Q: What is the target?

A: A DUF2185 domain-containing protein from Burkholderia, possibly just one domain of it.

Q: The binder is a nanobody, and both chains are numbered sequentially.

Target: MATREWPFPDPQNVAVIADKRILQGQDWIAYVSHDRDDGMWQFHANRTEPLNENDASVVSLKNVTDIDSTVFALSNLPVGWHAWRSSRNSEWKTAENKDC

Starting binder: QVQLVESGGGVVQPGRSLRLSCAASGSISSISAMGWYRQAPGKQRELVASIFIGIGSTNYADSVKGRFTISRDNSKNTMYLQMNSLKPEDTAVYYCYAKQLRQVTTLRFKLYNYWGQGTQVTVSS

Structure prediction before any mutation:
């Protein structure tokens, strides 16, 4: 009877940006942005060093949710907002991203 | 800049096959995703299939799963869409697209989209 519903307004196959460490199972998702200028989702690992162009990859949103279902809690994160947390098991904190 | 040129469209009977090609040129080393959209008359453009180059994964619209296969020949910078068991509802203009991933800040990336001019596929008896 009940089926699992996709909670994002975005299609499952929409292209998103994710840190390769997340995709390879070597880190957890620490920071998420839902970008104002193009509607892009970005999923960032817990990095302290500056990013370089080889740190990210393009995947489907479904790829990310399959790796870490805790991002479903962000399905209503508005365009222009971002989210962060202090550990894999912490609840997301969210705010409007004034810089985006 | 990235340039995309589609080919392989045409008119075919239901149940037959077509293979679309998309040749990419220009600044192609930074292309991170490629795929196909289609647009039927009076309808919105819809994603048909995509390939994510970094991890090599593919995605398909439900309406084409099991019938269409996307692939890429890295040595020729060409992407293909094999379309089998074609149906009248597959009639549309098919657009190749590419996404270029660029780092725009120390914390952020951006995707740039490029489109081909489209190729007509018509499935009718």
């Amino acid at each position: 009877m009940a089926t699992r519903e996709w909670p994002f307004p975005d299609p499952q196959n929409v292209a998103v940006i994710a840190d390769k460490r997340i995709l390879q199972g070597q880190d957890w998702i620490a920071y998420v942005s839902h970008d104002r200028d193009d509607g892009m989702w970005q999923f960032h690992a817990n990095r302290t060093e500056p990013l370089n162009e080889n740190d990210a990859s393009v995947v489907s949103l479904k790829n990310v949710t399959d790796i870490d279902s805790t991002v479903f809690a962000l399905s209503n994160l508005p365009v222009g907002w971002h989210a962060w947390r202090s550990s894999r098991n912490s609840e997301w904190k969210t705010a409007e991203n004034k810089d985006c | 800049q990235v340039q995309l040129v589609e080919s392989g469209g045409g008119v075919v009977q239901p149940g037959r096959s077509l293979r679309l090609s998309c040749a990419a040129s220009g600044s192609i080393s930074s292309i991170s995703a490629m795929g196909w959209y289609r647009q039927a008359p009076g309808k919105q453009r819809e994603l048909v299939a995509s390939i994510f180059i970094g991890i090599g994964s593919t995605n398909y619209a439900d309406s084409v799963k099991g019938r269409f296969t996307i692939s890429r020949d890295n040595s020729k910078n060409t992407m293909y869409l094999q379309m089998n068991s074609l149906k009248p509802e597959d009639t549309a203009v098919y657009y190749c697209y590419a996404k270029q991933l660029r780092q725009v800040t120390t914390l952020r990336f951006k995707l740039y989209n490029y489109w081909g001019q489209g190729t007509q596929v018509t499935v009718s008896s």

Where does it sit?

A: Mainly on target strands bearing Ala15, Ile17, Met40 and Val58, and the stretch from Leu51 to Glu53. Every structure and binding outcome here is computed, not measured.

Q: Say Ile55Ser goes into the binder's CDR2. Gain, loss or no real change?

A: A predicted loss. Ile55 rests against target Val59, and small serine may give up that packing, though the variant has no reliable pose to inspect.

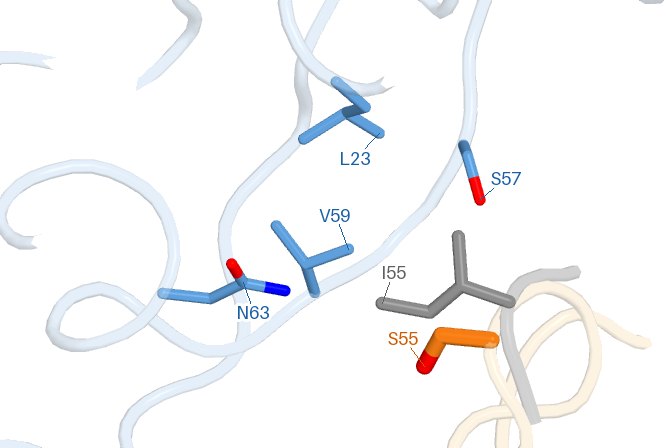
Ile55Ser near target Val59 and Asn63, with the old side chain gray, the new orange and target residues blue. Only one of the repeated predictions is pictured each time, with dashes for its possible hydrogen bonds; the text counts only contacts that most of the models share.

Q: Does Leu107Arg, in CDR3, impair binding?

A: No, predicted binding improves, making this the running best. Leucine grazes target His44 and Leu51; arginine also brushes Arg47, Thr48 and Glu49. Positive charge may suit this acidic target, but such light contacts explain little.

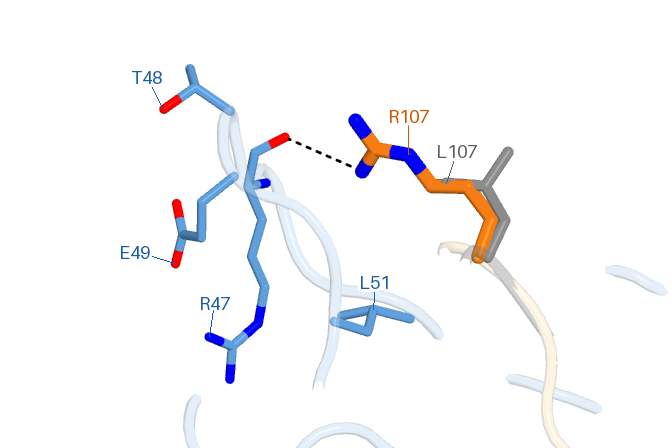
Leu107Arg with target Arg47, Thr48, Glu49 and Leu51.

Q: Would Ile55Asp count as affinity-maturing?

A: Yes, modelled affinity rises, and the substitution is kept. Aspartate still packs on target Val59, reaches Asn63 and hydrogen-bonds to Ser60's backbone and side chain. Binder Gly54 gains backbone bonds to target Ser57 and Val58, and binder Phe52 meets target Val14. The carboxylate seems to anchor CDR2, outweighing some lost CDR3 packing.

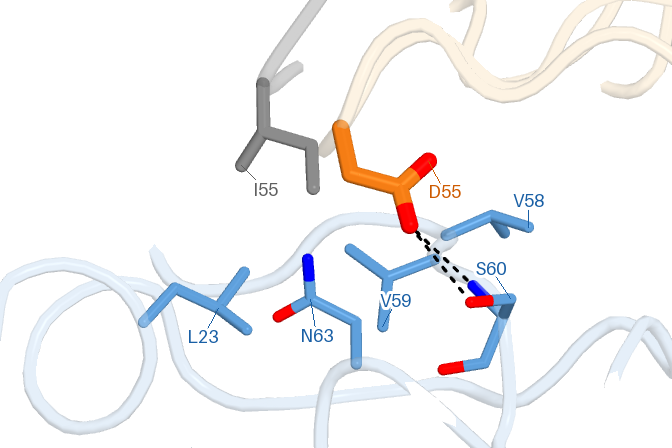
Ile55Asp with target Val59, Ser60 and Asn63.

Q: Would I regret ordering Phe109Leu, in CDR3?

A: No, it is expected to bind better and joins the running best. Leucine gives up the ring's contacts with target Ile17, His44 and Ala56, keeping Leu51, Asn52 and a backbone bond to Gln42. Binder Ser30 now meets target Glu53, and binder Thr106 meets target Pro50, so less bulk may let the loops settle.

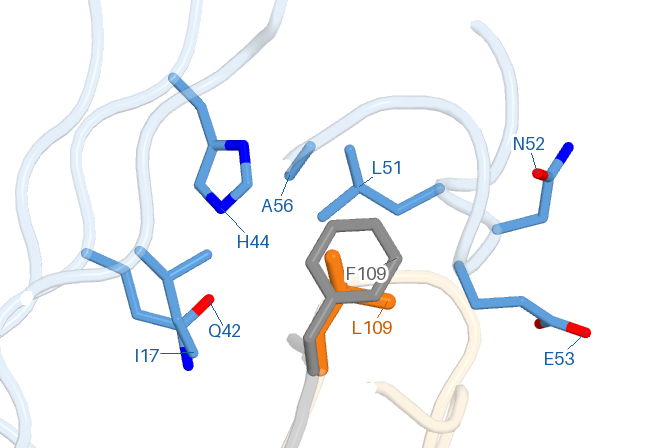
Phe109Leu with target Ile17, Gln42, Leu51 and Asn52.

Q: True or false: Gln103Glu, in CDR3, costs some binding.

A: True, by prediction. Glutamine hydrogen-bonds to target Leu51's backbone. Glutamate still touches Asn52, but cannot donate that bond and brings negative charge near target Glu53. Both probably hurt.

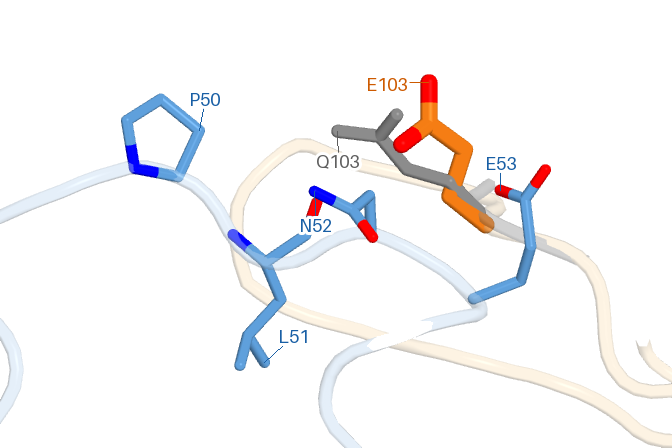
Gln103Glu with target Leu51, Asn52 and Glu53.

Q: True or false: with Phe52Met in CDR2, the binder falls short of the running best.

A: True, predicted binding is far weaker. The ring covers target Val14, Ala15, Val58, Val59 and Ser60. Methionine reaches all but Val14, yet a flexible chain presumably fills this surface less well than a flat ring.

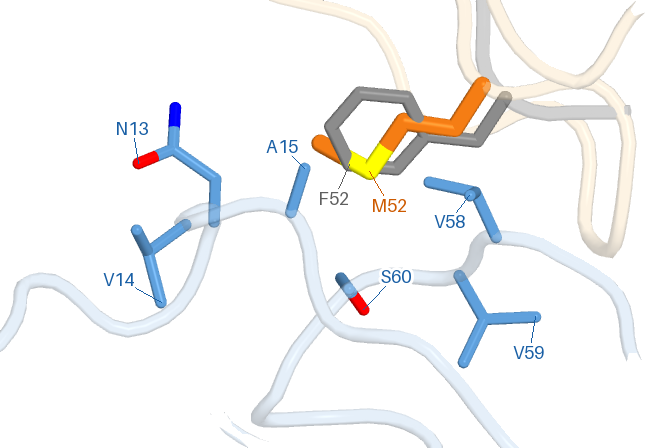
Phe52Met with target Val14, Ala15 and Val58 to Ser60.

Q: Say CDR3 gets Lys99Leu. Gain, loss or neither?

A: No real change is predicted, so lysine stays. In the running best it has no lasting contact with the target, and leucine makes none either.

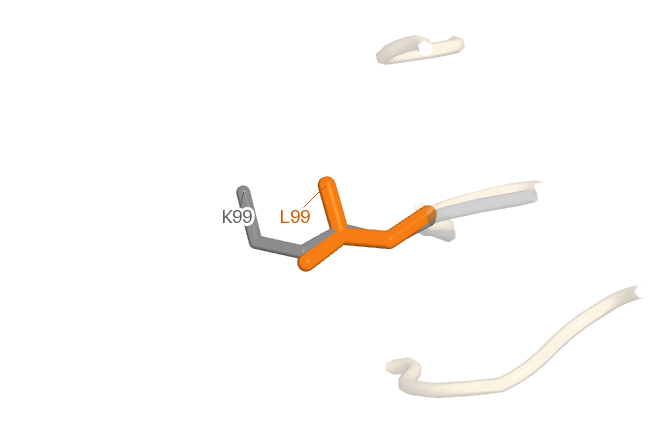
Lys99Leu, with no target residue close enough to draw.

Q: Does Leu101Gln, also in CDR3, impair binding?

A: No, computed binding is about level, and leucine is retained. It packs on target Ile17, Glu53, Ala56 and Ser57, whereas glutamine hydrogen-bonds to the backbones of Glu53 and Ala56. Polar bonds apparently compensate for the lost packing.

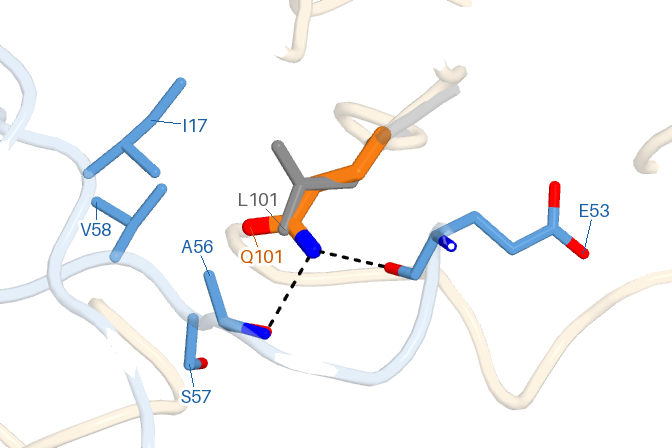
Leu101Gln with target Ile17, Glu53 and Ala56.

Q: Would Ser30Arg, in CDR1, mature affinity?

A: No, it erodes predicted affinity. Serine lies against target Glu53, and arginine adds a salt bridge there, but binder Gln103 and Leu109 leave target Asn52. An exposed ion pair may be worth little, though the cause is uncertain, since Leu101Gln loses those same contacts without penalty.

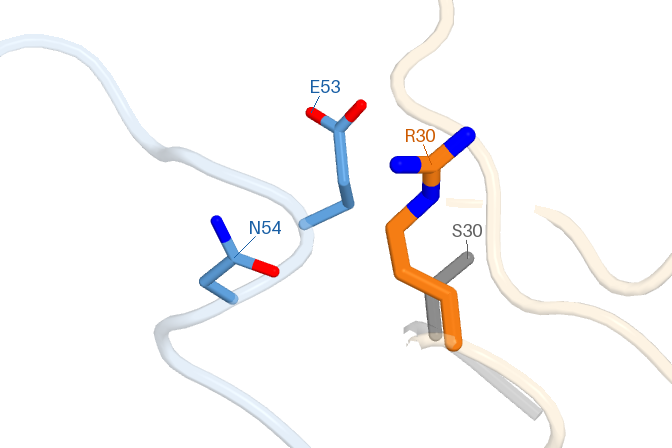
Ser30Arg with target Glu53 and Asn54.

Q: Would I regret ordering Ala33Met, in CDR1?

A: Probably, as modelled binding drops sharply. Alanine just grazes target Val58, and methionine Ala15. Binder Gly54 loses its backbone bonds and binder Phe52 loses target Val14, suggesting that the added bulk displaces CDR2.

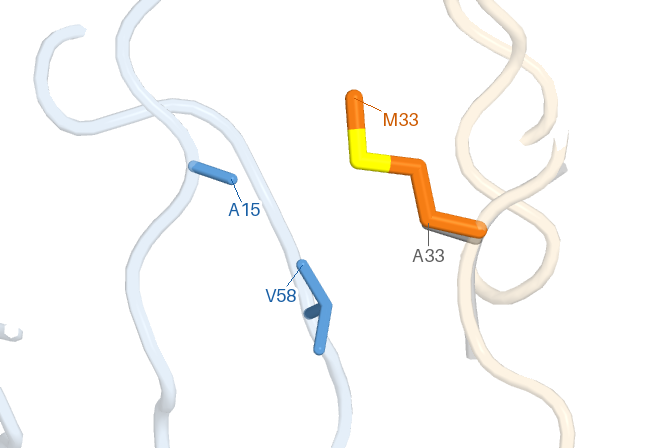
Ala33Met with target Ala15 and Val58.

Q: True or false: Leu111Val, in CDR3, costs some binding.

A: True, and the predicted loss is large. Leucine spans hydrophobic Ile17, Met40 and Val58 on the target. Shorter valine misses Val58, and binder Gly54's backbone bonds go too, so reach appears to matter.

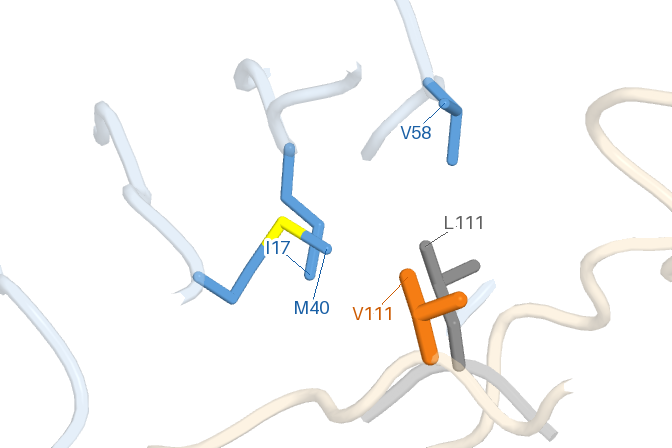
Leu111Val with target Ile17, Met40 and Val58.

Q: True or false: with Phe52Asn, the binder no longer matches the running best.

A: True, it is predicted to bind far less well, with no trustworthy pose. Small, polar asparagine is probably a poor replacement for the ring over target Ala15 and Val58.

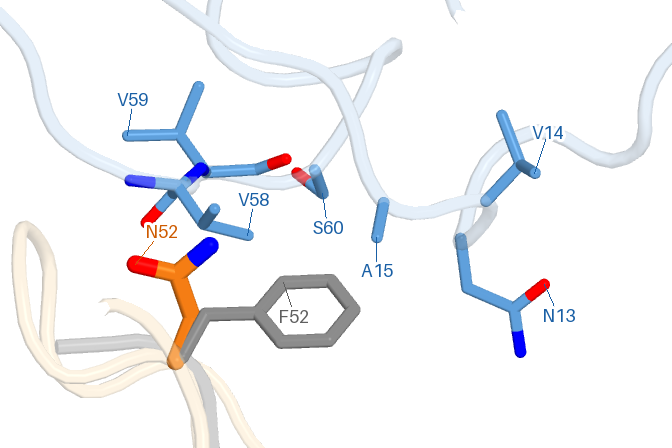
Phe52Asn laid onto the earlier design's pose, with target Val14, Ala15 and Val58.

Q: Say CDR2 gets Ser57His. Which way does binding go?

A: The prediction hardly moves, so serine stays. It skims target Ser60, while histidine packs on both Ser60 and Asn13. There seems to be room here, but little reward for filling it.

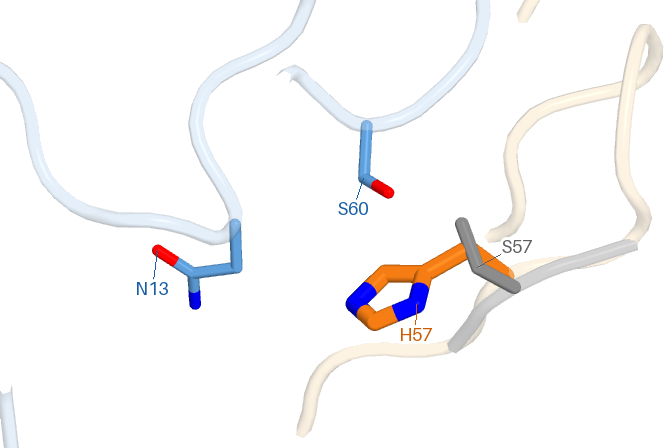
Ser57His with target Asn13 and Ser60.

Q: Does Leu111Trp impair binding?

A: Yes, severely, in the prediction. Tryptophan keeps target Met40 and Val58 but trades Ile17 for Ala15, while binder Gln103 and Leu109 leave target Asn52. The indole is probably too big to sit as leucine does.

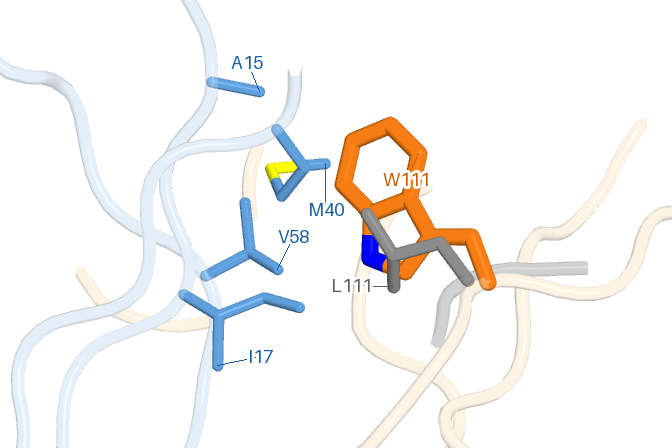
Leu111Trp with target Ala15, Ile17, Met40 and Val58.

Q: Would Leu111Phe be affinity-maturing?

A: No, expected affinity falls steeply, and no dependable pose emerges. Taken with valine and tryptophan, this suggests that the target's hollow between Ile17, Met40 and Val58 selects for leucine's shape as well as its hydrophobicity.

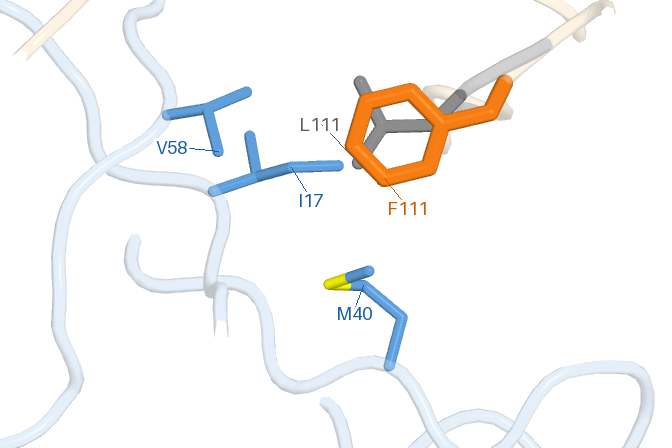
Leu111Phe with target Ile17, Met40 and Val58.

Q: Would I regret ordering the reversion Arg107Leu?

A: Probably, since predicted binding worsens. Either residue only brushes target Tyr31 and Leu51, though with leucine, binder Gln103 and Leu109 lose target Asn52. This agrees with the earlier step at this position, and arginine's advantage may be indirect or electrostatic.

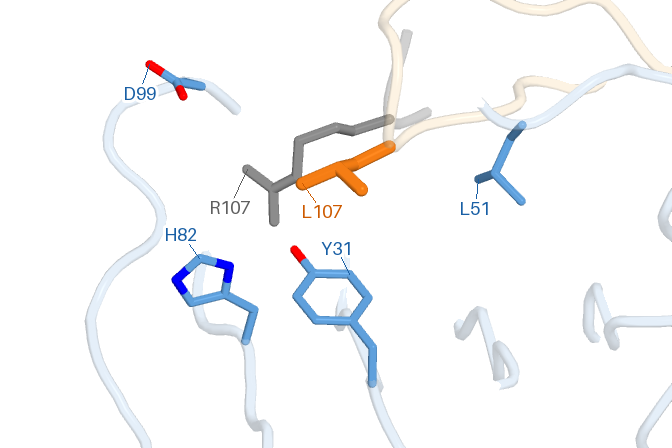
Arg107Leu with target Tyr31, Leu51, His82 and Asp99.

Q: True or false: Asp55Thr costs some binding.

A: True, a great deal by prediction. In the running best, aspartate hydrogen-bonds to target Asn63 and Ser60's backbone. Threonine merely grazes Val59, and binder Gly54's bonds disappear. As with serine, a short hydroxyl side chain seems unable to anchor the loop.

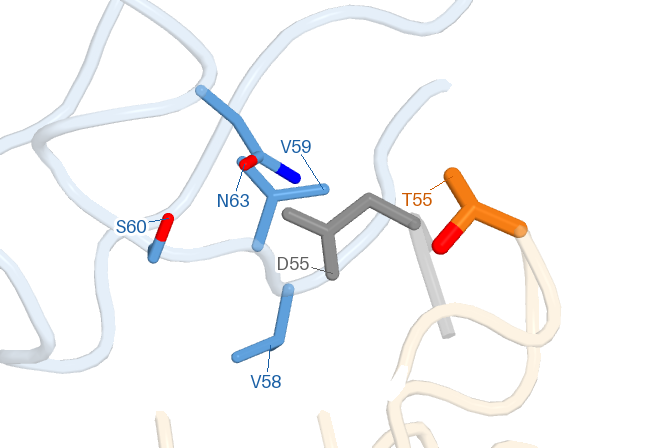
Asp55Thr with target Val59, Ser60 and Asn63.

Q: True or false: with Asn59His in CDR2, the binder falls below the running best.

A: True, modelled binding is much weaker. Asparagine hydrogen-bonds to target Asn13, whereas histidine only packs against it. The ring probably cannot reproduce the amide's bonding geometry.

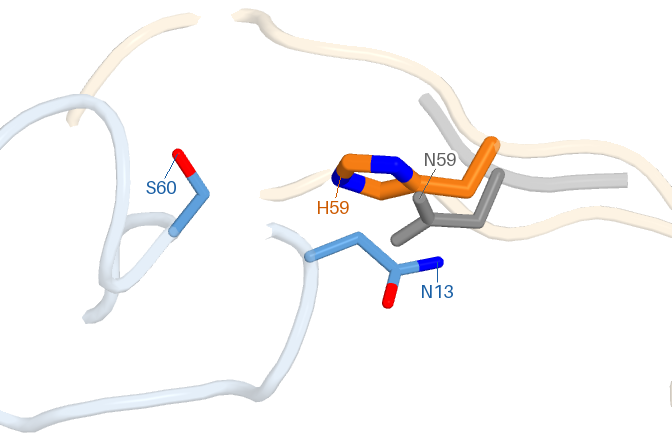
Asn59His with target Asn13 and Ser60.

Q: Which design is best overall?

A: Ile55Asp/Leu107Arg/Phe109Leu, predicted to bind far better than the start, with moderate confidence in its interface.

Final binder: QVQLVESGGGVVQPGRSLRLSCAASGSISSISAMGWYRQAPGKQRELVASIFIGDGSTNYADSVKGRFTISRDNSKNTMYLQMNSLKPEDTAVYYCYAKQLRQVTTRRLKLYNYWGQGTQVTVSS

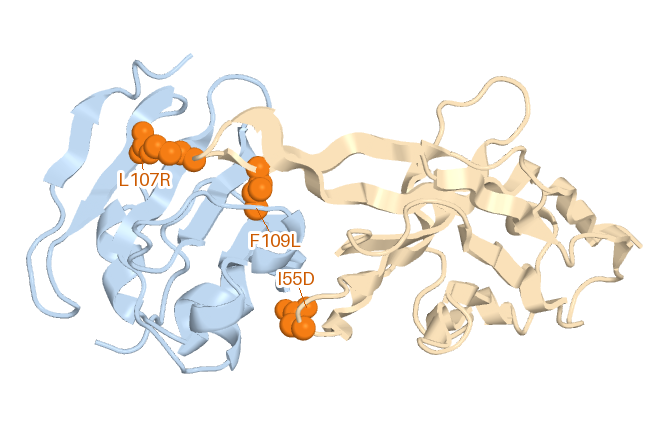
The final complex, with the target pale blue, the binder pale orange and side chains that differ from the start as orange spheres.

Q: What does this target want from a binder?

A: The predictions favor a closely fitted hydrophobic center, with the binder's aromatic Phe52 over target Ala15 and Val58, and binder Leu111 among target Ile17, Met40 and Val58.

Around it, they favor well-placed hydrogen bonds, from binder Asp55 to target Ser60 and Asn63, binder Asn59 to target Asn13, and binder Gln103 to target Leu51's backbone. Backbone bonds from binder Gly54 and Thr106 also feature, as do salt bridges from binder Arg108 and Lys110 to the target's Asp35 and Asp37 patch, though no step substitutes these residues.

On the binder, arginine is preferred to leucine at 107, and leucine to phenylalanine at 109, while 57, 99 and 101 each tolerate the substitution tried. The changes to avoid are bulk at 33, arginine at 30, histidine at 59, negative charge at 103, short hydroxyl side chains at 55, losing the ring at 52, and resizing Leu111 in either direction.